Minibinder design against NusB

The target is the transcription antitermination protein NusB from Pseudomonadota.

Target sequence: MSSRMARRRARELALQGVYQWLLSGNSPQVVEAHVEAEAADFDKVDRELFVMLLRGTLDNVGALQDEFSPFIHRPIEELSPIERAILLLGTHELKHNIETPYRVVINEAIELAKAYGGTDGHRFVNGVLDKLAARLRSIEVEAARAKKDAGDGQA

Starting binder: MSAVEELRRRVRRLLERYLATLSDEERRERLRRKAEETLRRVEEKARREPMDLRALYRLYAHEAAADPSNNGLFPVAAGLEREEARERR

Modelled complex:
């Protein structure tokens, strides 16, 4: 499994863990242990990324929800558990894993929403995380916009 | 068809679609057993309190999640959630 695929699988499993936690209320440790045990391919997963995403997200749910709540226009309780879990993970990664480019974080969240969410969930996720990235990754976002403007000027 | 019968049919359809992506027969059989056990728990609770299909979808997801060993049912629970969104009217 390529490094990119190992990281993608880690995000998929972290989503499963956050989803399980949201619905069950089992401890983060119990949730993590069972996600690891059930994944037949876990030996090929980027375990460091999986642990960072799952534990970091579950340890900080309230703070993470505070970060993205200004960009949703309905109560968090009305979000589907899938959308809520994806926003939690995406927010955590944007805020705390600066080694992953913000476009990668957003693109991976969109793919999760396409795979597991409702018909238009990926548009909703994209809109929220785009606004959040402009706040949490402002230097990186501005650099990306400046590069795009320079490339357009040279064409 | 009752809401419970419809839930059962949709769970089984979503499960078999997911199982088709897996190669390990022992794992497929284990997930079938877990999905049916979860259905039985939902049906028991539904006998106590009448529920529409949307409520049954959410109950199934919660009953599956209640036992962390059922996390392999995540694609089924997520699939029911997608179907709930399409049936909003």
């Amino acid at each position: 499994m390529s490094s990119r695929m190992a990281r993608r699988r880690a995000r998929e499993l972290a989503l499963q863990g956050v989803y399980q936690w949201l619905l069950s209320g089992n401890s983060p440790q119990v949730v993590e242990a069972h996600v690891e045990a059930e994944a037949a391919d876990f030996d090929k997963v980027d375990r460091e990324l999986f642990v960072m995403l799952l534990r970091g997200t579950l340890d900080n749910v309230g703070a993470l929800q505070d970060e993205f709540s200004p960009f949703i226009h309905r109560p968090i309780e009305e979000l589907s558990p899938i959308e809520r879990a994806i926003l939690l993970l995406g927010t955590h990664e944007l805020k705390h894993n600066i080694e992953t480019p913000y476009r990668v974080v957003i693109n991976e969240a969109i793919e999760l929403a396409k795979a597991y969410g409702g018909t238009d969930g990926h548009r909703f996720v994209n809109g929220v995380l785009d606004k959040l990235a402009a706040r949490l990754r402002s230097i990186e976002v501005e650099a990306a916009r400046a590069k795009k403007d320079a490339g357009d000027g040279q064409a | 068809m009752s809401a419970v019968e419809e839930l059962r049919r949709r769970v089984r359809r979503l499960l078999e679609r997911y199982l088709a992506t897996l190669s390990d027969e022992e794992r497929r059989e284990r997930l079938r057993r877990k999905a049916e056990e979860t259905l039985r728990r939902v049906e028991e609770k539904a006998r106590r309190e009448p529920m529409d299909l949307r409520a049954l979808y959410r109950l199934y997801a919660h009953e599956a999640a209640a036992d962390p060993s059922n996390n392999g049912l995540f694609p089924v629970a997520a699939g029911l959630e997608r179907e709930e969104a399409r049936e909003r009217r």

Nothing here is measured in a lab: every structure and outcome is a computed prediction.

1. Q: The binder's A65, in helix 3, rests against the target's L23 and makes a backbone hydrogen bond to its Q20. A65S would impair predicted recognition of the target. True? A: True, and the starting design remains the running best. S65 only packs against target Q20. The binder's R27, R30 and H62 also lose polar contacts, which suggests a shift across the interface.

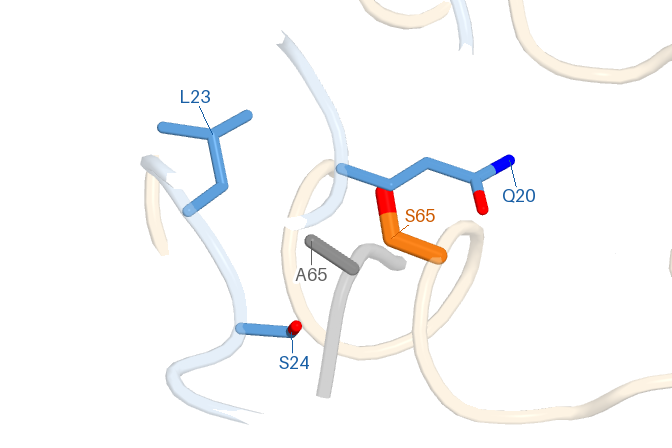
A65S beside target Q20, L23 and S24, with the old side chain gray, the new one orange and target residues blue. Only one of the repeated predictions is pictured each time, with dashes for its possible hydrogen bonds; some don't hold up in repeat predictions, and the text doesn't count them.

2. Q: Besides A65, the starting binder has A66, which grazes target S24 and N26, and N71 in helix 4, which meets target H34 and E38 and hydrogen-bonds to the H34 backbone. Would ordering A65S+A66L+N71V give me a better binder? A: Yes, it is predicted to be better and becomes the running best. V71 packs against target H34, V35 and E38. S65 keeps the backbone bond to target Q20 and touches L23 and S24, while L66 only brushes target N26. Valine plausibly suits the partly nonpolar patch around V35, but no single replacement can take the credit.

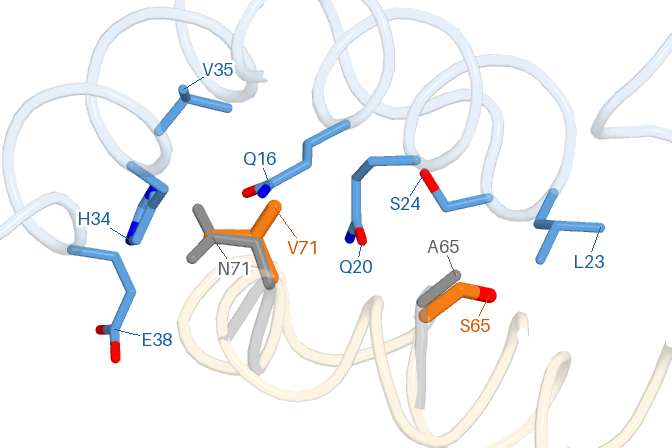
N71V and A65S with target Q16, Q20, L23, S24, H34, V35 and E38.

3. Q: The binder's R82, in helix 4, hydrogen-bonds to the backbone of target K114 and A115 and lies against Y116 and G117. Does R82E favour binding or disfavour it? A: It strongly disfavours predicted binding and is dropped. The binder can no longer be placed reliably. Arginine probably suits the exposed carbonyls at the end of this target helix, which a shorter, negative glutamate would repel.

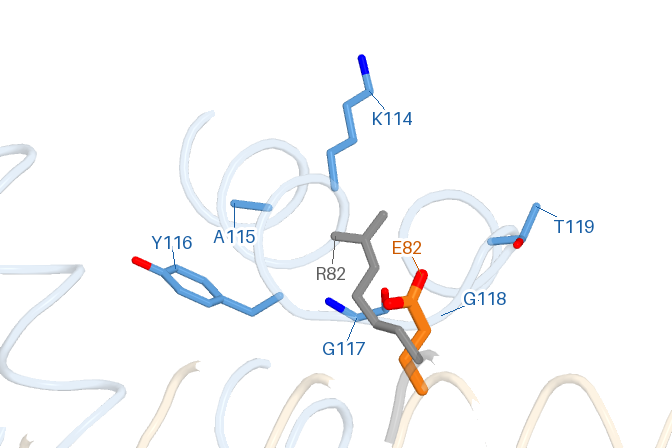
R82E beside the target stretch from K114 to T119.

4. Q: In binder helix 4, P68 touches target V30 and H34, G72 grazes target E38, and E81 leans on target I82. Is P68N+G72Y+E81L a stronger or weaker binder than the running best? A: Much weaker, by prediction, so design 2 stays. No dependable binding arrangement emerges, and the effects of the three replacements cannot be separated.

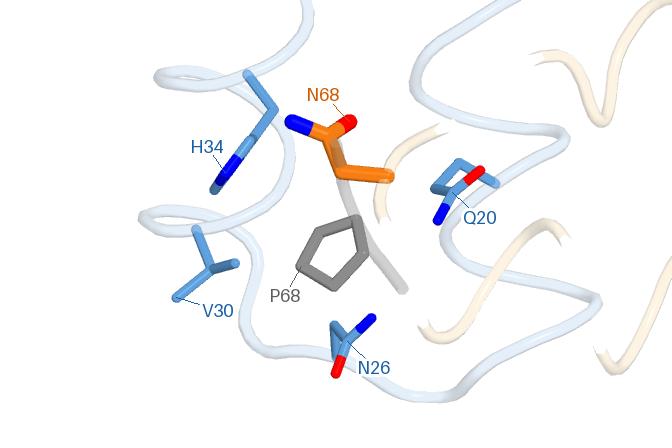
P68N, laid onto the earlier design's pose, with target Q20, N26, V30 and H34.

5. Q: The binder's Y60, in helix 3, has no consistent contact with the target. What is the expected binding outcome of Y60F relative to the running best? A: Likely comparable, and it is not kept. F60 also makes no lasting contact, although binder V71 now reaches target Q20. The tyrosine hydroxyl appears dispensable.

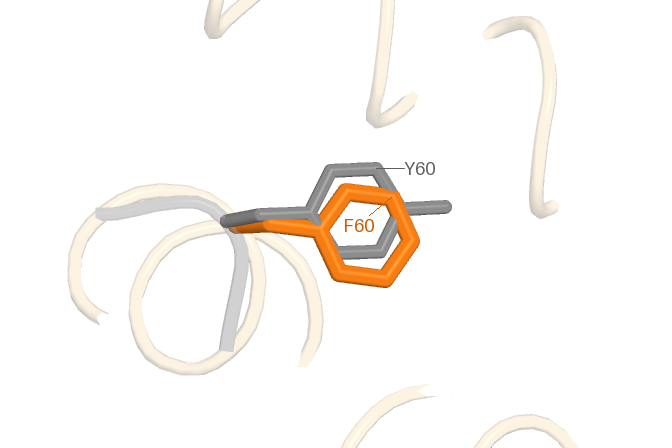
Y60F, with no target residue close enough to be drawn.

6. Q: Binder G72 skims target E38, E81 touches target I82, and R82 bonds to the target's backbone. G72N+E81W+R82D would impair predicted recognition. True? A: True, severely, and design 2 stays. The binder's placement becomes uncertain. A negative charge at position 82 echoes design 3 and could be enough, though the other replacements may contribute.

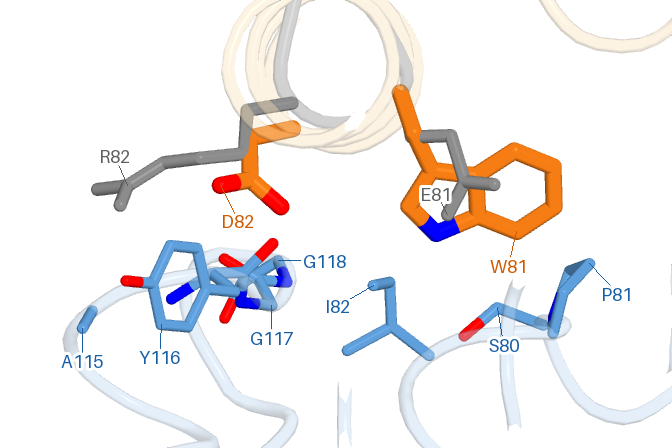
R82D and E81W, laid onto the earlier design's pose, near target S80 to I82 and A115 to G118.

7. Q: Binder E81 sits against target I82. Would ordering E81A alone give me a better binder than I have now? A: No, a far worse one is predicted, and it is dropped. No convincing complex forms in the computation. Glutamate's reach or charge apparently matters more than its modest contact suggests.

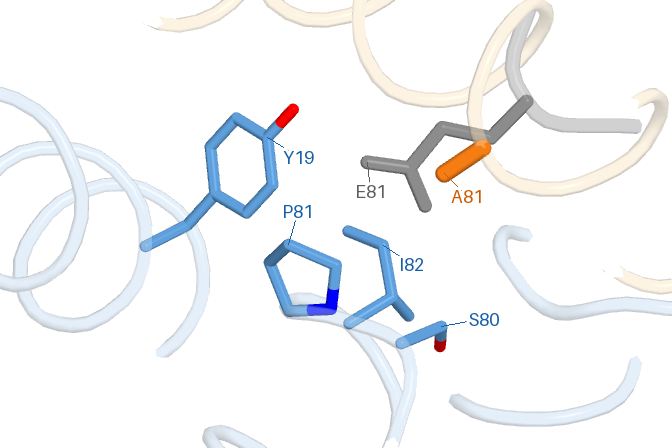
E81A with target Y19, S80, P81 and I82.

8. Q: Binder G72 scarcely reaches target E38. Does G72S favour binding or disfavour it? A: It favours predicted binding and joins the running best. S72 packs against target E38, and binder V71 gains contact with target Q16 and Q20, although binder R30 loses its salt bridge to E38. A small side chain may fill a gap that glycine leaves open.

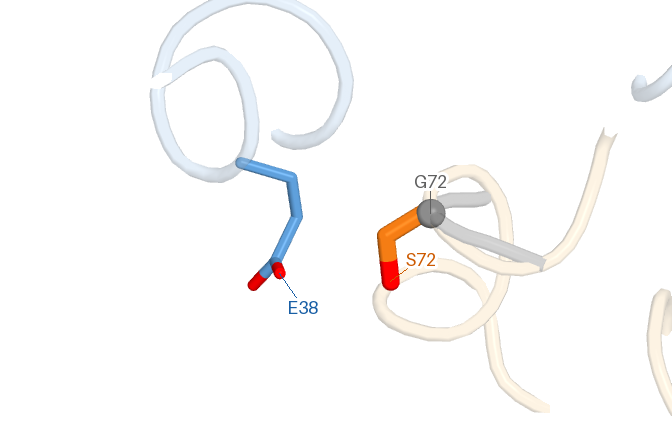
G72S beside target E38.

9. Q: Binder S72 now rests on target E38. Is the S72E variant a stronger or weaker binder than the running best? A: It is predicted to be much weaker, so serine stays. The binder has no well-defined position on the target. Glutamate probably brings both too much length and a repelling charge next to E38.

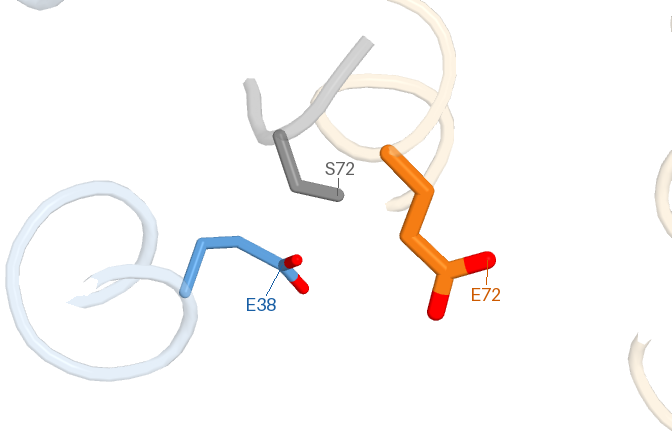
S72E beside target E38.

10. Q: Binder V71 nestles among target Q16, Q20, H34, V35 and E38. What binding outcome is expected for V71F relative to the running best? A: Likely greatly impaired, so valine stays. No trustworthy structure of the complex results. The site is already closely surrounded, and an aromatic ring is probably too large for it.

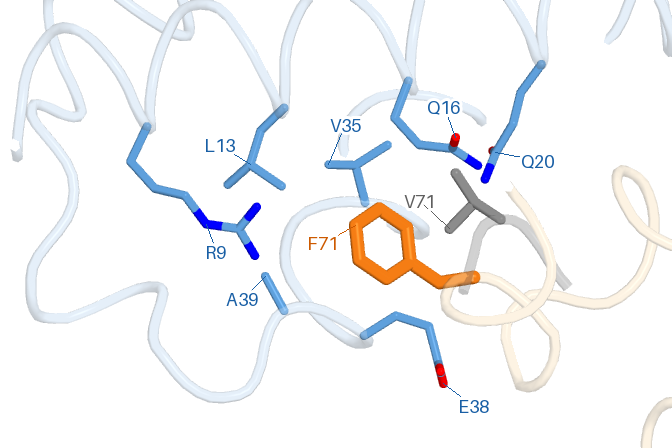
V71F among target residues including Q16, Q20, V35 and E38.

11. Q: Binder R27, in helix 2, hydrogen-bonds to the backbone of target E38 and touches A40. In helix 4, S69 grazes target H34 and E38, while E81 now hydrogen-bonds to target Y19 and touches target P81. R27A+S69F+E81R would impair predicted recognition. True? A: True, by a wide margin, and design 8 stays. The new contacts cannot be read reliably. Lost hydrogen bonds and added bulk are both plausible causes, but neither is isolated.

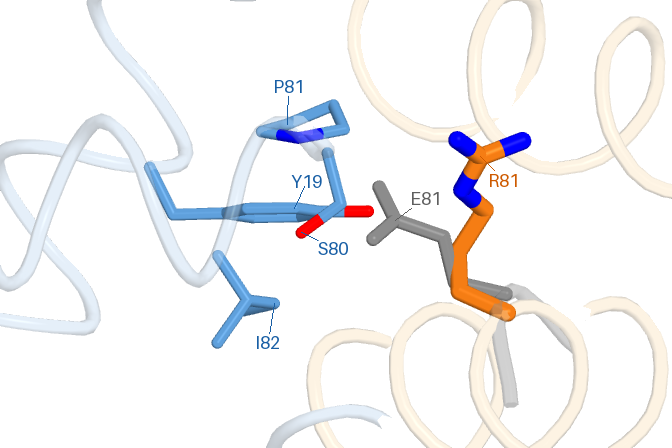
E81R with target Y19, S80, P81 and I82.

12. Q: Binder S72 meets target E38, while binder A77, also in helix 4, and E81 both contact target Y19. Would ordering S72T+A77I+E81P give me a better binder? A: No, the prediction is far worse, and design 8 stays. How this variant would sit is unclear. Proline could distort helix 4 and cannot make glutamate's hydrogen bond, but the threonine and isoleucine may share responsibility.

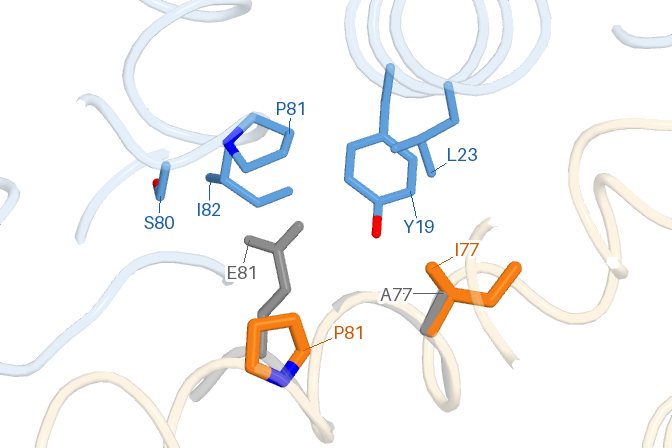
E81P and A77I, laid onto the earlier design's pose, with target Y19, L23, S80, P81 and I82.

13. Q: Binder A77 sets its methyl group against target Y19. Does A77M favour binding or disfavour it? A: It favours modelled binding and is carried forward. M77 still lies on Y19, and binder K34 gains a salt bridge to target E38. The long, flexible, nonpolar side chain may cover the ring better, and the new bridge may also help.

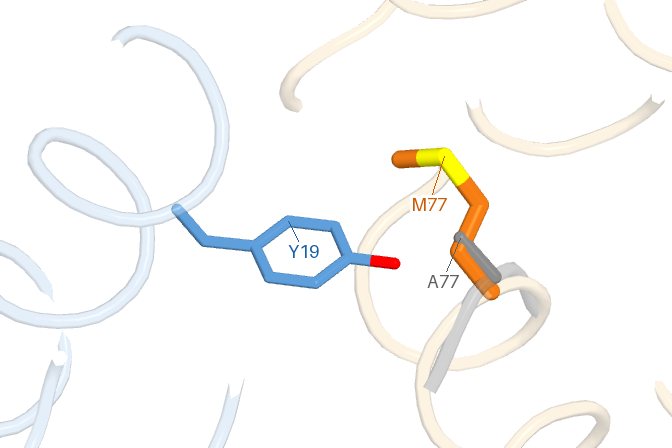
A77M beside target Y19.

14. Q: Binder K34, in helix 2, pairs its charge with target E38. Is K34H a stronger or weaker binder than the running best? A: Far weaker, as computed, so lysine stays. The histidine makes no steady target contact. Binder R27, S65 and P68 lose contacts, while R58, A61 and E81 gain some. Shorter and mostly neutral, histidine probably cannot sustain the salt bridge, letting the binder shift.

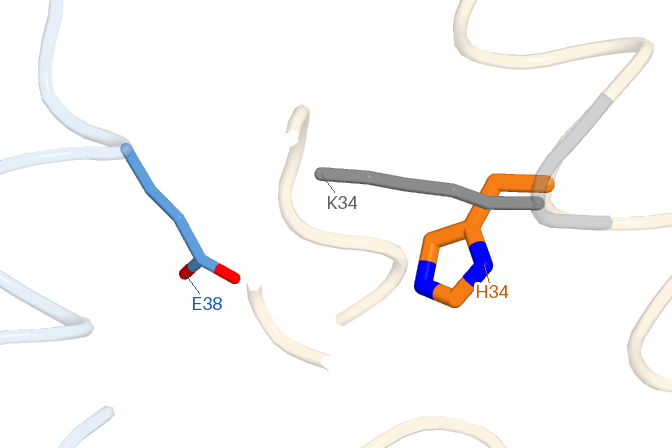
K34H beside target E38.

15. Q: Binder M77 lies against target Y19. What is the expected binding outcome of M77S relative to the running best? A: Likely much impaired, so methionine stays. S77 still touches Y19, and binder A78 gains contact with target I82. However, binder S65 loses its backbone bond to target Q20 and its packing against L23, and binder P68 leaves target V30. A small polar side chain may cover Y19 too poorly to keep the binder seated as before.

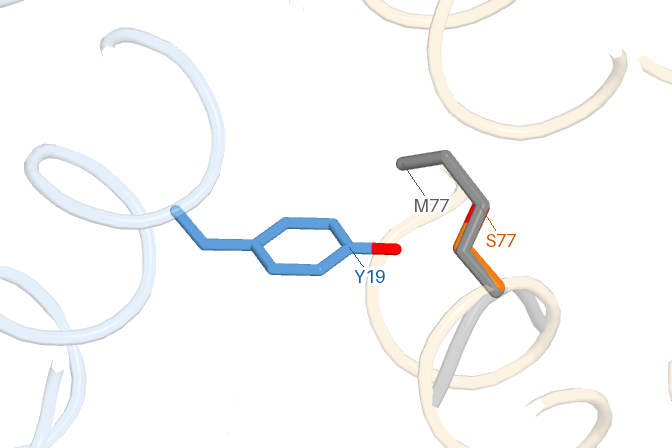
M77S beside target Y19.

The overall best is design 13, which carries A65S+A66L+N71V+G72S+A77M. Its interface is confidently modelled, and it is predicted to bind far better than the start.

Final sequence: MSAVEELRRRVRRLLERYLATLSDEERRERLRRKAEETLRRVEEKARREPMDLRALYRLYAHEASLDPSNVSLFPVMAGLEREEARERR

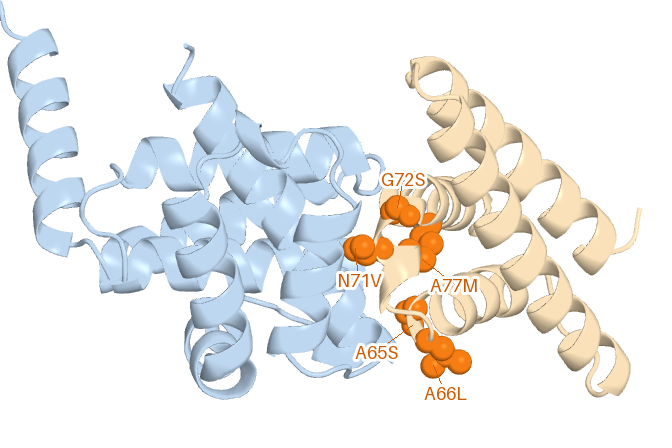
The final complex, with the target pale blue, the binder pale orange and side chains that differ from the start as orange spheres.

The predictions favour an interface carried mainly by binder helix 4. Its nonpolar core has a compact valine at 71, beside target H34 and V35, and a long methionine at 77, on target Y19. Binder F74, never varied, packs among target L15, Q16, Y19, I82 and Y116, with binder P68 and A78 adding contacts on either side.

Around this core, the predictions favour a small serine at 72 and a positive lysine at 34, both facing target E38. They also favour glutamate at 81, bonding to target Y19, and arginine at 82, bonding to the target backbone at A115 and G117. Binder R27, H62 and S65 add hydrogen bonds, though S65 is unfavourable when introduced alone and is kept only alongside L66 and V71.

They disfavour negative charge at binder positions 72 and 82, an aromatic ring at 71, histidine at 34, and shortening M77 to serine or E81 to alanine.